A phenylalanine on a loop of the target sits at the heart of this site, with several nanobody side chains gathered around it. The target is the plasmid replication, integration and excision activator from Streptosporangiaceae, possibly a single domain of the full protein.

Target sequence: MALQGPIPVAYEVVFPFGCYVVGEVSPVLDFEASTKDRPVPARDKATGELMWAVPVMDGDTSLKAKAKAVSVKILSAVEPQIPAPPAEMAGLPFIPVVFEGLTVTPYVDQSNNRLAYSYKARGMRAAGATRPAKAG

Starting nanobody: QVQLVESGGGLVQAGGSLRLSCAASGFTFSTNLMAWYRQAPGKQRELVAAILSDGKAKYADFVKGRFTISRGNAKNTVYLQMNSLSVEDTAVYYCATGSWSWSSGGSIYWGQGTQVTVSS

Backbone model:
Amino acid sequence: MALQGPIPVAYEVVFPFGCYVVGEVSPVLDFEASTKDRPVPARDKATGELMWAVPVMDGDTSLKAKAKAVSVKILSAVEPQIPAPPAEMAGLPFIPVVFEGLTVTPYVDQSNNRLAYSYKARGMRAAGATRPAKAG
Amino acid sequence: QVQLVESGGGLVQAGGSLRLSCAASGFTFSTNLMAWYRQAPGKQRELVAAILSDGKAKYADFVKGRFTISRGNAKNTVYLQMNSLSVEDTAVYYCATGSWSWSSGGSIYWGQGTQVTVSS
């Protein structure tokens, strides 16, 4: 019997090399109900909550470029804020994050008939701790 | 142990160019974000440029196309090509990296810096 999503997963199982937010958070829209002039937000069918797409880049360099770009949908009534980078790297434009309450839903991508994964989370927080680098 | 060693700084006349290098060791270079920061006397350290493992890069607004960050993953080295330098670019330039994970939050490493001095 194959598992059907959404399946709770540990962050480190999905992102053992971390991930970085690489763009802006955007609302997920209901494609069928939306028009150019009237965007209609999509809601998660199980919870009814609004969804927010967070574009991330997987840190794993062994992945091909398309597999490294991942969209994680955060279920929240309000737009999630991209957290500040660690204080020691203020201004960093690629924000290392940890997703909380991560789930995965496997599906068959109709455009190529291959297994794909949809990721959802309850939130995100900054990844960070500090150790000084040692100069050689 | 993580080591970051900057080189290529020096004295240059306004309008000139310098290429900074940062040799990295003690970690898996190819998976880590690399960045250049700078700190002028009496000022806070500020981002200059950052580059992801796949080569995607971003620059501080003051760079205005004058600098280019790049990485040679086979050589474990990150570079900063600095063109059209002005006196305001005078600072100590630092190479930096971080490794972030869910369990430890991450570790941030800095080099000792290389001085860039732009004369008018």
């Amino acid at each position: 019997m194959a598992l059907q999503g959404p399946i709770p997963v540990a962050y480190e199982v999905v992102f053992p090399f971390g991930c970085y937010v690489v763009g802006e958070v955007s609302p997920v829209l209901d494609f069928e109900a939306s028009t150019k002039d009237r965007p209609v937000p999509a809601r998660d069918k199980a919870t009814g909550e609004l969804m927010w797409a967070v574009p991330v880049m997987d840190g794993d360099t062994s992945l091909k470029a398309k597999a490294k770009a991942v969209s994680v949908k955060i279920l929240s009534a309000v737009e999630p804020q991209i957290p500040a980078p660690p204080a020691e790297m203020a201004g960093l434009p690629f924000i290392p994050v940890v997703f909380e309450g991560l789930t995965v839903t496997p599906y068959v991508d109709q455009s190529n008939n291959r297994l794909a994964y949809s990721y959802k989370a309850r939130g995100m927080r900054a990844a960070g701790a500090t150790r000084p680098a040692k100069a050689g | 142990q993580v080591q970051l060693v900057e080189s290529g700084g020096g004295l240059v006349q306004a309008g000139g160019s310098l290429r900074l290098s940062c040799a990295a060791s003690g970690f898996t270079f190819s998976t880590n974000l690399m960045a250049w920061y700078r700190q002028a006397p009496g000022k806070q350290r500020e981002l200059v440029a950052a580059i992801l493992s796949d080569g995607k890069a971003k620059y501080a607004d003051f760079v205005k196309g004058r600098f280019t960050i790049s990485r040679g993953n086979a050589k474990n080295t990150v570079y900063l090509q600095m063109n059209s330098l002005s006196v305001e670019d005078t600072a100590v330039y630092y190479c930096a990296t971080g490794s972030w994970s869910w369990s430890s939050g991450g570790s941030i490493y800095w080099g000792q810096g290389t001085q860039v001095t732009v004369s008018s």

Every structure and every effect on binding described here is a computer prediction, with nothing measured. Residues are numbered sequentially along each chain, without an antibody numbering scheme.

The phenylalanine is Phe94. At the start it touches the binder's Leu33 in CDR1 and Ala50, Leu52, Lys56 and Lys58 in CDR2. Earlier in the same target loop, the backbone of Met89 and Ala90 hydrogen bonds to the binder's framework Tyr37. From CDR3, Trp100 lies among target residues including Tyr20, Pro86, Met89 and Pro96, while Trp102 reaches the helix carrying Tyr11 and Glu12. Each trial makes a mutation in the template, meaning the best binder so far, and is judged against it.

Trial 1 is Ile108→Val in CDR3, where the isoleucine rests against the target's Pro86, Glu88, Met89 and Thr130. The variant ranks better and becomes the template. Valine keeps only Glu88 and Met89. Elsewhere, binder Thr31 trades target Thr61 for Phe17, and binder Gln112 leaves target Ala135. The smaller side chain may let the binder settle more comfortably, although the contacts alone do not explain the gain.

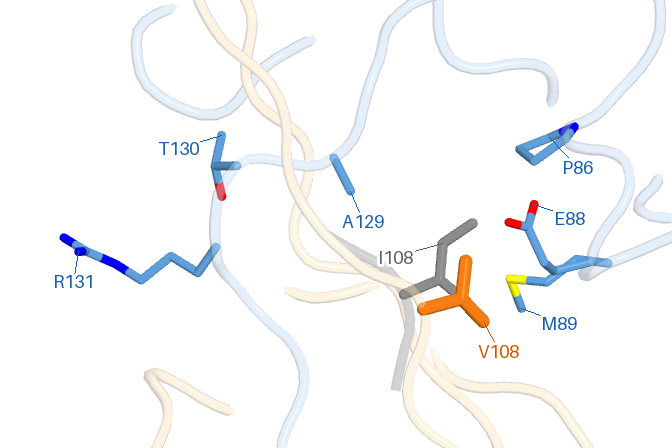
Ile108→Val is shown with the old side chain in gray, the new one in orange and target residues, including Pro86, Glu88, Met89 and Thr130, in blue. Throughout, dashed lines are the polar contacts of just the one model drawn; the text follows the consensus of the predictions, so the two can differ.

Trial 2 makes Ala57→Phe in CDR2. The alanine only grazes target Phe94. The two designs rank about the same, so the template stays. The phenylalanine makes no more of that contact than alanine does, which suggests that the added ring points away from the interface.

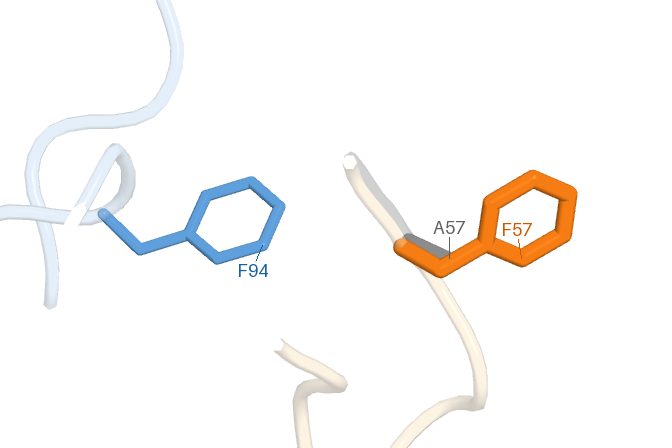
Binder mutation Ala57→Phe appears beside target Phe94.

In trial 3, Leu52→Val changes a CDR2 residue that lies against the target's Tyr20, Met57 and Phe94. By the score, the variant is far inferior, and it is dropped. No reliable bound arrangement emerges. Valine is shorter and branches closer to the backbone, so it probably cannot span the hydrophobic patch that leucine covers.

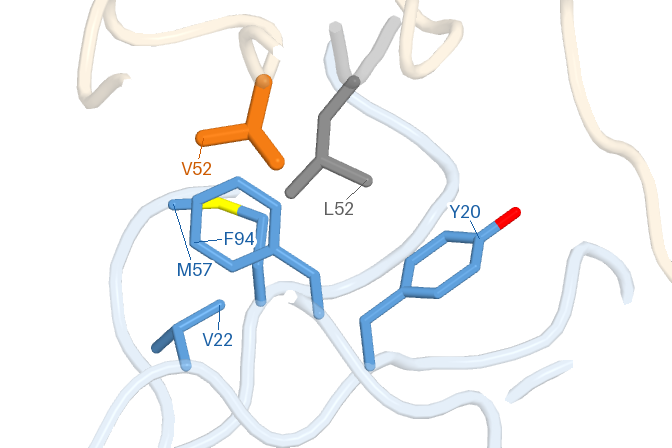
Leu52→Val is drawn with target Tyr20, Val22, Met57 and Phe94.

Trial 4 tests Trp100→Gln in CDR3, where the tryptophan touches target Tyr20, Pro86, Met89, Pro96 and Ala129. This ranks far worse, and the tryptophan is kept. The variant cannot be placed on the target with confidence. A broad indole ring suits a surface of prolines, methionine and tyrosine, and a flexible polar amide is likely a poor substitute.

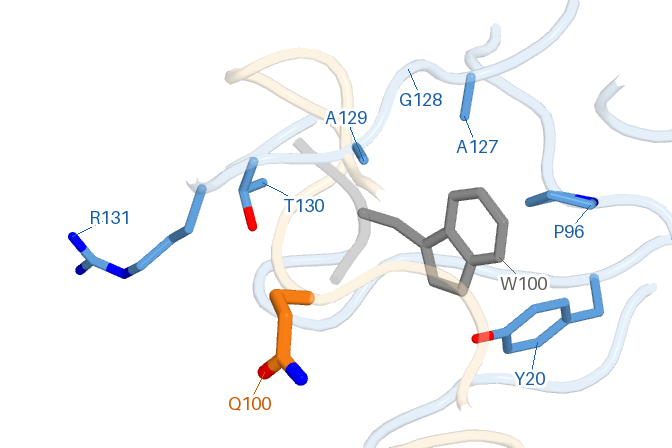
Trp100→Gln is laid onto the template's pose, near target Tyr20, Pro96 and Ala127 through Arg131.

Trial 5 moves to CDR1 with Ser30→Asp. The serine's backbone forms a hydrogen bond to target Thr61. The ranking hardly moves, and the template is unchanged. Aspartate only brushes Thr61, so the original hydrogen bond appears to contribute little.

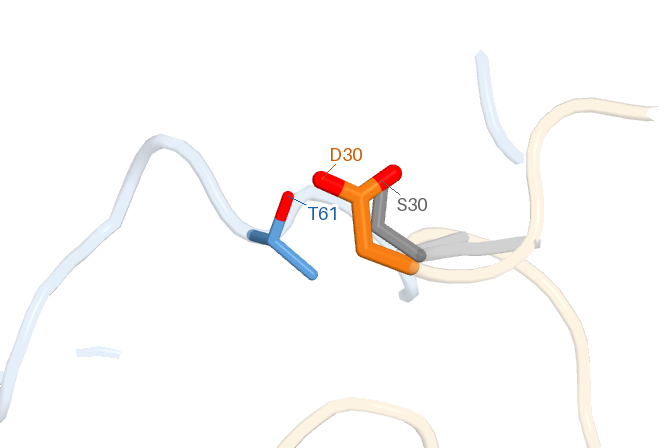
Ser30→Asp is shown next to target Thr61.

Trial 6 is Ser107→Asp, at a CDR3 position in light contact with target Ala129 and Arg131. It comes out about level by the score and is not carried forward. The aspartate has no lasting contact with the target. An acid near an arginine could form a salt bridge, but no stable one appears in the model.

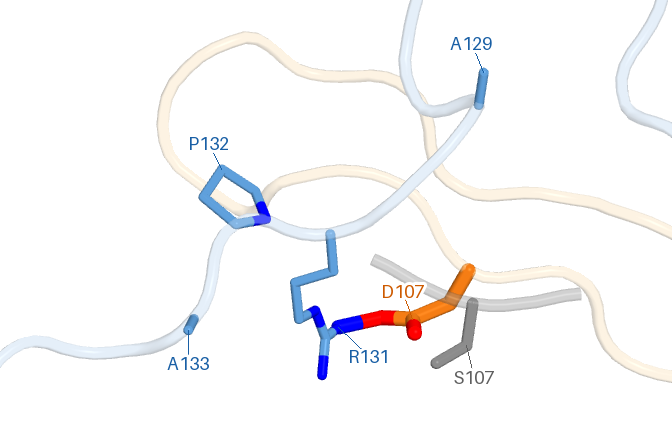
Ser107→Asp appears with target Ala129, Arg131, Pro132 and Ala133.

Trial 7 introduces Ile51→Phe in CDR2, where the isoleucine has only a glancing contact with target Phe94. The variant ranks far worse and is set aside. Its position on the target is uncertain, and so faint an original contact does not explain the drop. This residue usually faces a nanobody's own core, so a bulky ring may distort the segment carrying binder Ala50 and Leu52.

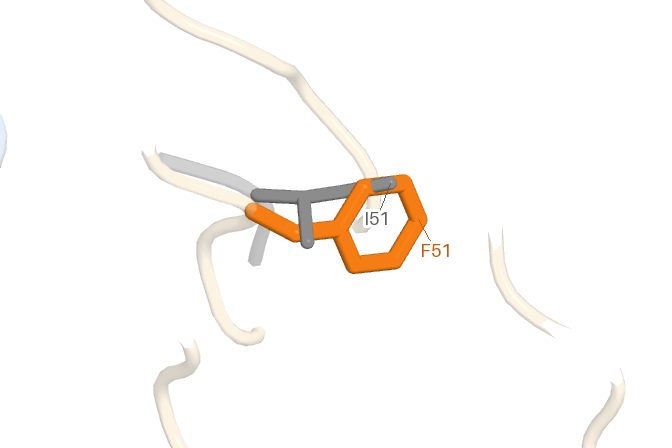
Ile51→Phe is laid onto the template's pose, with no target residue close enough to be drawn.

Trial 8 makes Ser101→Thr, between the two CDR3 tryptophans. The serine skims target Ala127 and Gly128. Neither design clearly outranks the other, and serine stays. Threonine finds no steady partner on the target, so its extra methyl group presumably has little to fill or disturb.

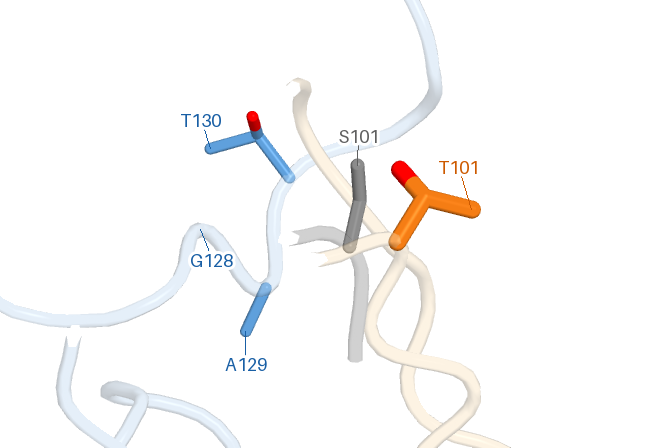
Ser101→Thr is drawn near target Gly128, Ala129 and Thr130.

In trial 9 the mutation is Lys58→Val. This CDR2 lysine lies along target Pro93 and Phe94 and hydrogen bonds to the backbone of target Val22. The result is far inferior by the score, leaving the template as it is. No trustworthy complex is predicted. Lysine seems to do two jobs, packing with its long carbon chain and bonding with its amino tip, and valine has neither the reach nor the donor.

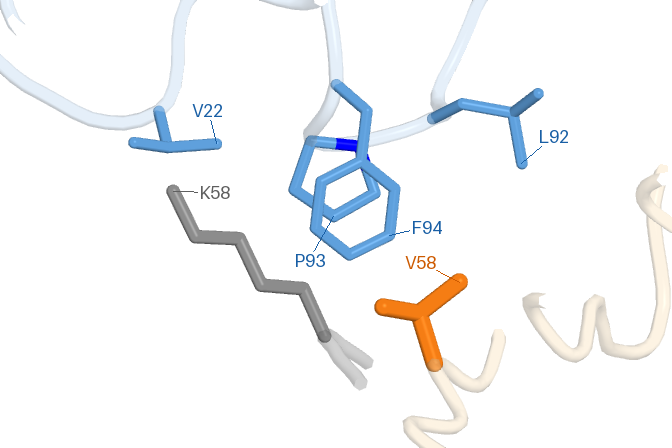
Lys58→Val is shown with target Val22, Leu92, Pro93 and Phe94.

Trial 10, Leu52→Thr, revisits the leucine that touches target Tyr20, Met57 and Phe94. It ranks far worse and is discarded. As with valine, no convincing binding mode is found. Both replacements are short and beta-branched, so the shared cause is more likely a loss of leucine's shape and reach than threonine's polarity alone.

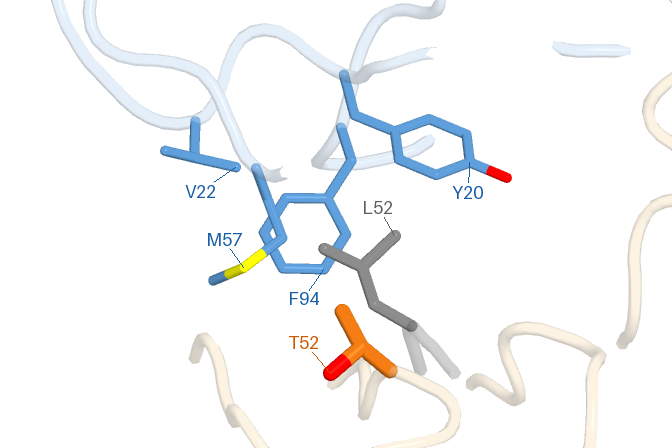
Leu52→Thr appears among target Tyr20, Val22, Met57 and Phe94.

Trial 11 tries Lys58→Leu, replacing the side chain that bonds to the target's Val22 backbone and rests on Pro93 and Phe94. The variant is far inferior to the template by the score, so lysine remains. The model gives no dependable placement. Leucine offers more hydrophobic length than valine without recovering the complex, which points to a need for lysine's full reach, its charged tip or both.

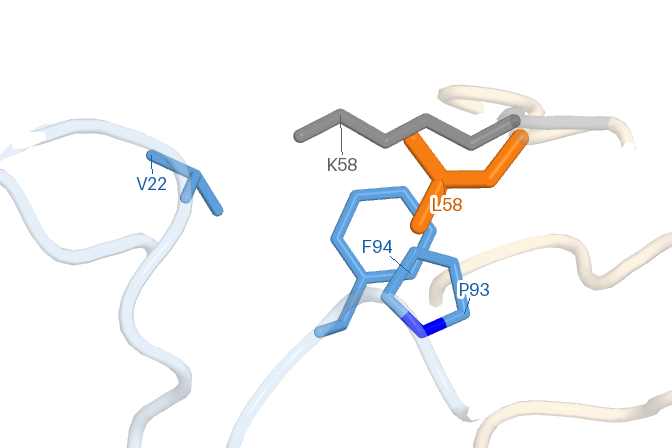
Lys58→Leu is laid onto the template's pose beside target Val22, Pro93 and Phe94.

Trial 12 is Val108→Met in CDR3, where valine sits against target Glu88 and Met89. It ranks far worse and is not kept. The methionine retains only Met89. In addition, binder Trp100 loses target Pro86, and binder Thr31 loses target Phe17. The longer side chain may shift the binder enough to loosen packing beyond its own position.

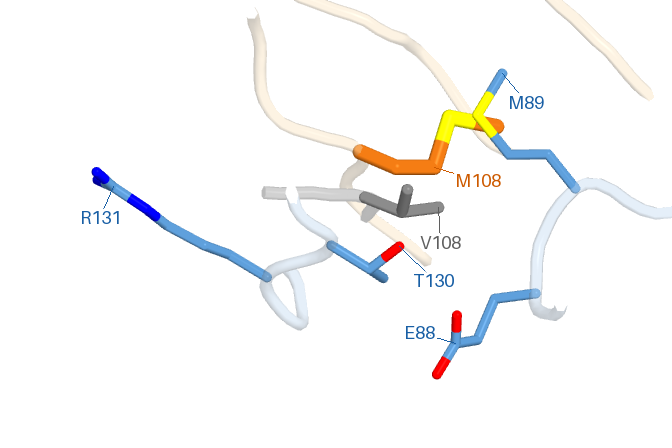
Val108→Met is drawn with target Glu88, Met89, Thr130 and Arg131.

Trial 13 makes Asp54→Asn in CDR2. The aspartate has only marginal contact with target Met57, Thr61 and Lys68. This variant is superior by the score and takes over as the template. Asparagine packs against Thr61 and hydrogen bonds to the backbone of target Ala67, while binder Lys56 gains contact with target Met57. The amide is about the size of the carboxylate but can donate a hydrogen bond to a backbone carbonyl, and it is easier to bury. Either property could account for the gain.

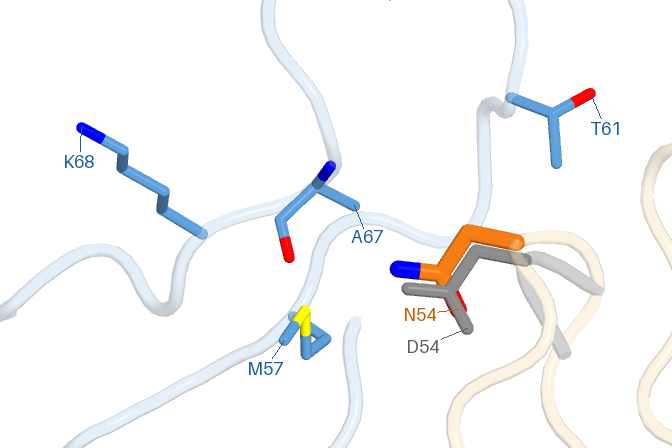
Asp54→Asn is shown with target Met57, Thr61, Ala67 and Lys68.

Trial 14 tests Lys56→Leu, also in CDR2, where the lysine lies across target Val22, Met57 and Phe94. The mutation ranks better and joins the template. Leucine keeps Val22 and Phe94 but not Met57, and binder Ser53 loses a hydrogen bond to the backbone of target Gly59. Unlike binder Lys58, this lysine shows no hydrogen bond to the target, so leucine probably supplies the useful packing without bringing a charge to a nonpolar patch.

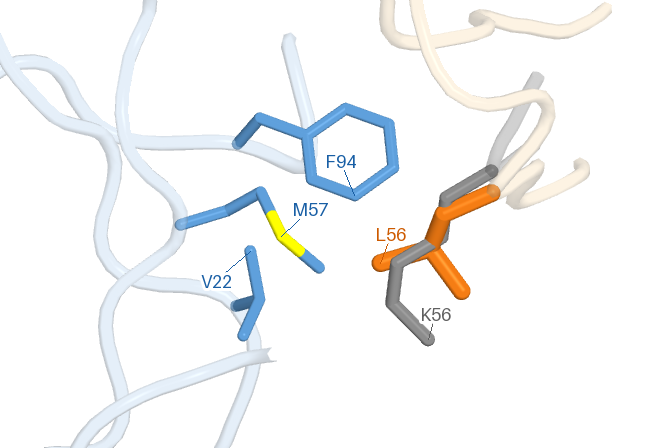
Lys56→Leu appears beside target Val22, Met57 and Phe94.

In trial 15, Trp102→Ser replaces the CDR3 tryptophan that leans on target Tyr11 and Glu12. The variant ranks about even with the template, which is retained. Serine still touches both residues, and its backbone forms a hydrogen bond with the backbone of target Pro16. Either the large ring adds little here or the new bond makes up for its removal.

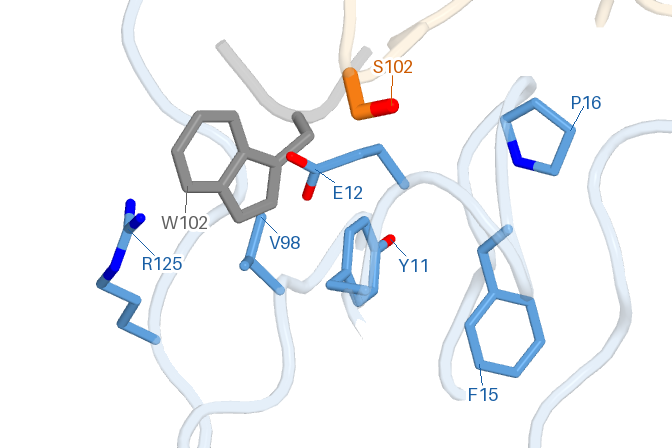
Trp102→Ser is drawn with target residues including Tyr11, Glu12, Pro16 and Val98.

Trial 16 is Val108→Leu, with the valine again in contact with target Glu88 and Met89. The variant is inferior by the score, and valine stays. Leucine holds both contacts, adds target Pro132 and makes a main-chain hydrogen bond with target Ala133. These extra contacts do not explain the result, but fitting a larger side chain may cost more than they return.

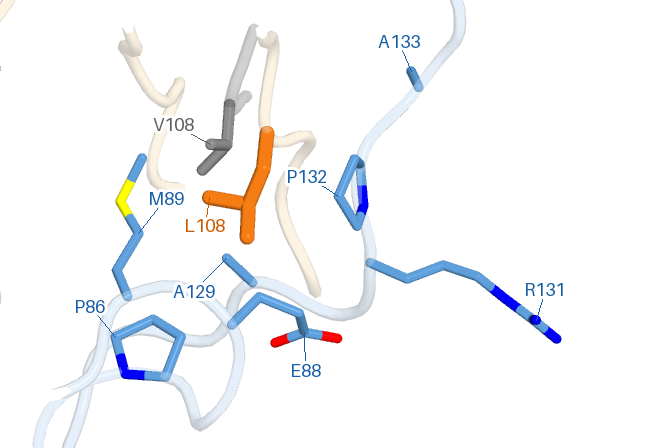
Val108→Leu is shown with target residues including Glu88, Met89, Pro132 and Ala133.

Trial 17 repeats Val108→Met on a template that now carries Asn54 and Leu56. The valine's partners are still target Glu88 and Met89. The variant ranks worse, by a smaller margin than in trial 12, and is dropped. Methionine touches target Pro86 and Met89 but again gives up Glu88. Isoleucine and leucine keep Glu88 and still trail valine, so excess size is the likelier common cause.

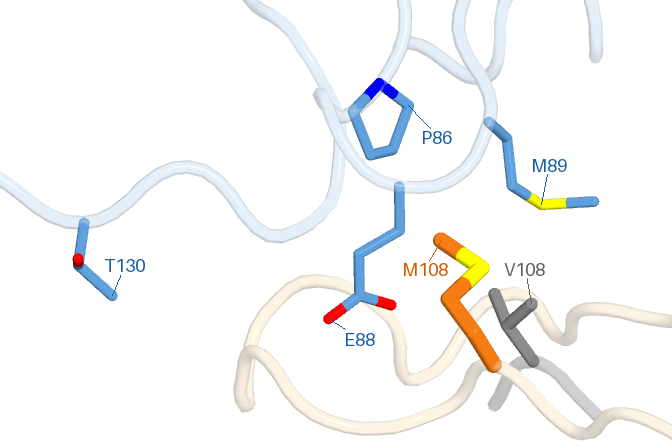
Val108→Met appears with target Pro86, Glu88, Met89 and Thr130.

The best design overall is the template from trial 14, carrying Ile108→Val + Asp54→Asn + Lys56→Leu. It ranks far better than the start, and its interface is predicted with confidence.

Final sequence: QVQLVESGGGLVQAGGSLRLSCAASGFTFSTNLMAWYRQAPGKQRELVAAILSNGLAKYADFVKGRFTISRGNAKNTVYLQMNSLSVEDTAVYYCATGSWSWSSGGSVYWGQGTQVTVSS

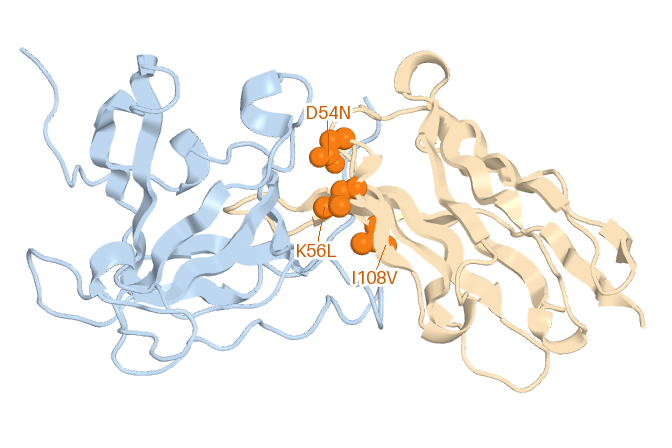
The whole final complex is shown with the target in pale blue, the binder in pale orange and the changed side chains Asn54, Leu56 and Val108 as orange spheres.

Against this target, the predictions favor a binder that covers the hydrophobic surface around Phe94, Tyr20 and Met89 with closely fitted side chains. In CDR2, that means leucine at 52 to span target Tyr20, Met57 and Phe94, and lysine at 58 to lie along target Pro93 and Phe94 while bonding to the Val22 backbone. Leucine is preferred to lysine at binder position 56, against target Val22 and Phe94. At 54, a neutral amide that can bond to the target's Ala67 backbone is preferred to an acid.

In CDR3, the predictions favor tryptophan at 100, among target Tyr20, Pro86, Met89 and Pro96, and a compact valine at 108, beside target Glu88 and Met89. Binder Leu33, Tyr37, Leu47 and Ala50 also line the modelled interface, though no trial tests them.

The changes to avoid, for predicted binding, are short beta-branched residues at binder position 52, aliphatic replacements for Lys58, a smaller polar residue at 100, an aromatic ring at 51 and larger side chains at 108. The mutations tried at 30, 57, 101, 102 and 107 leave the ranking about where it is, so those positions appear to allow more freedom.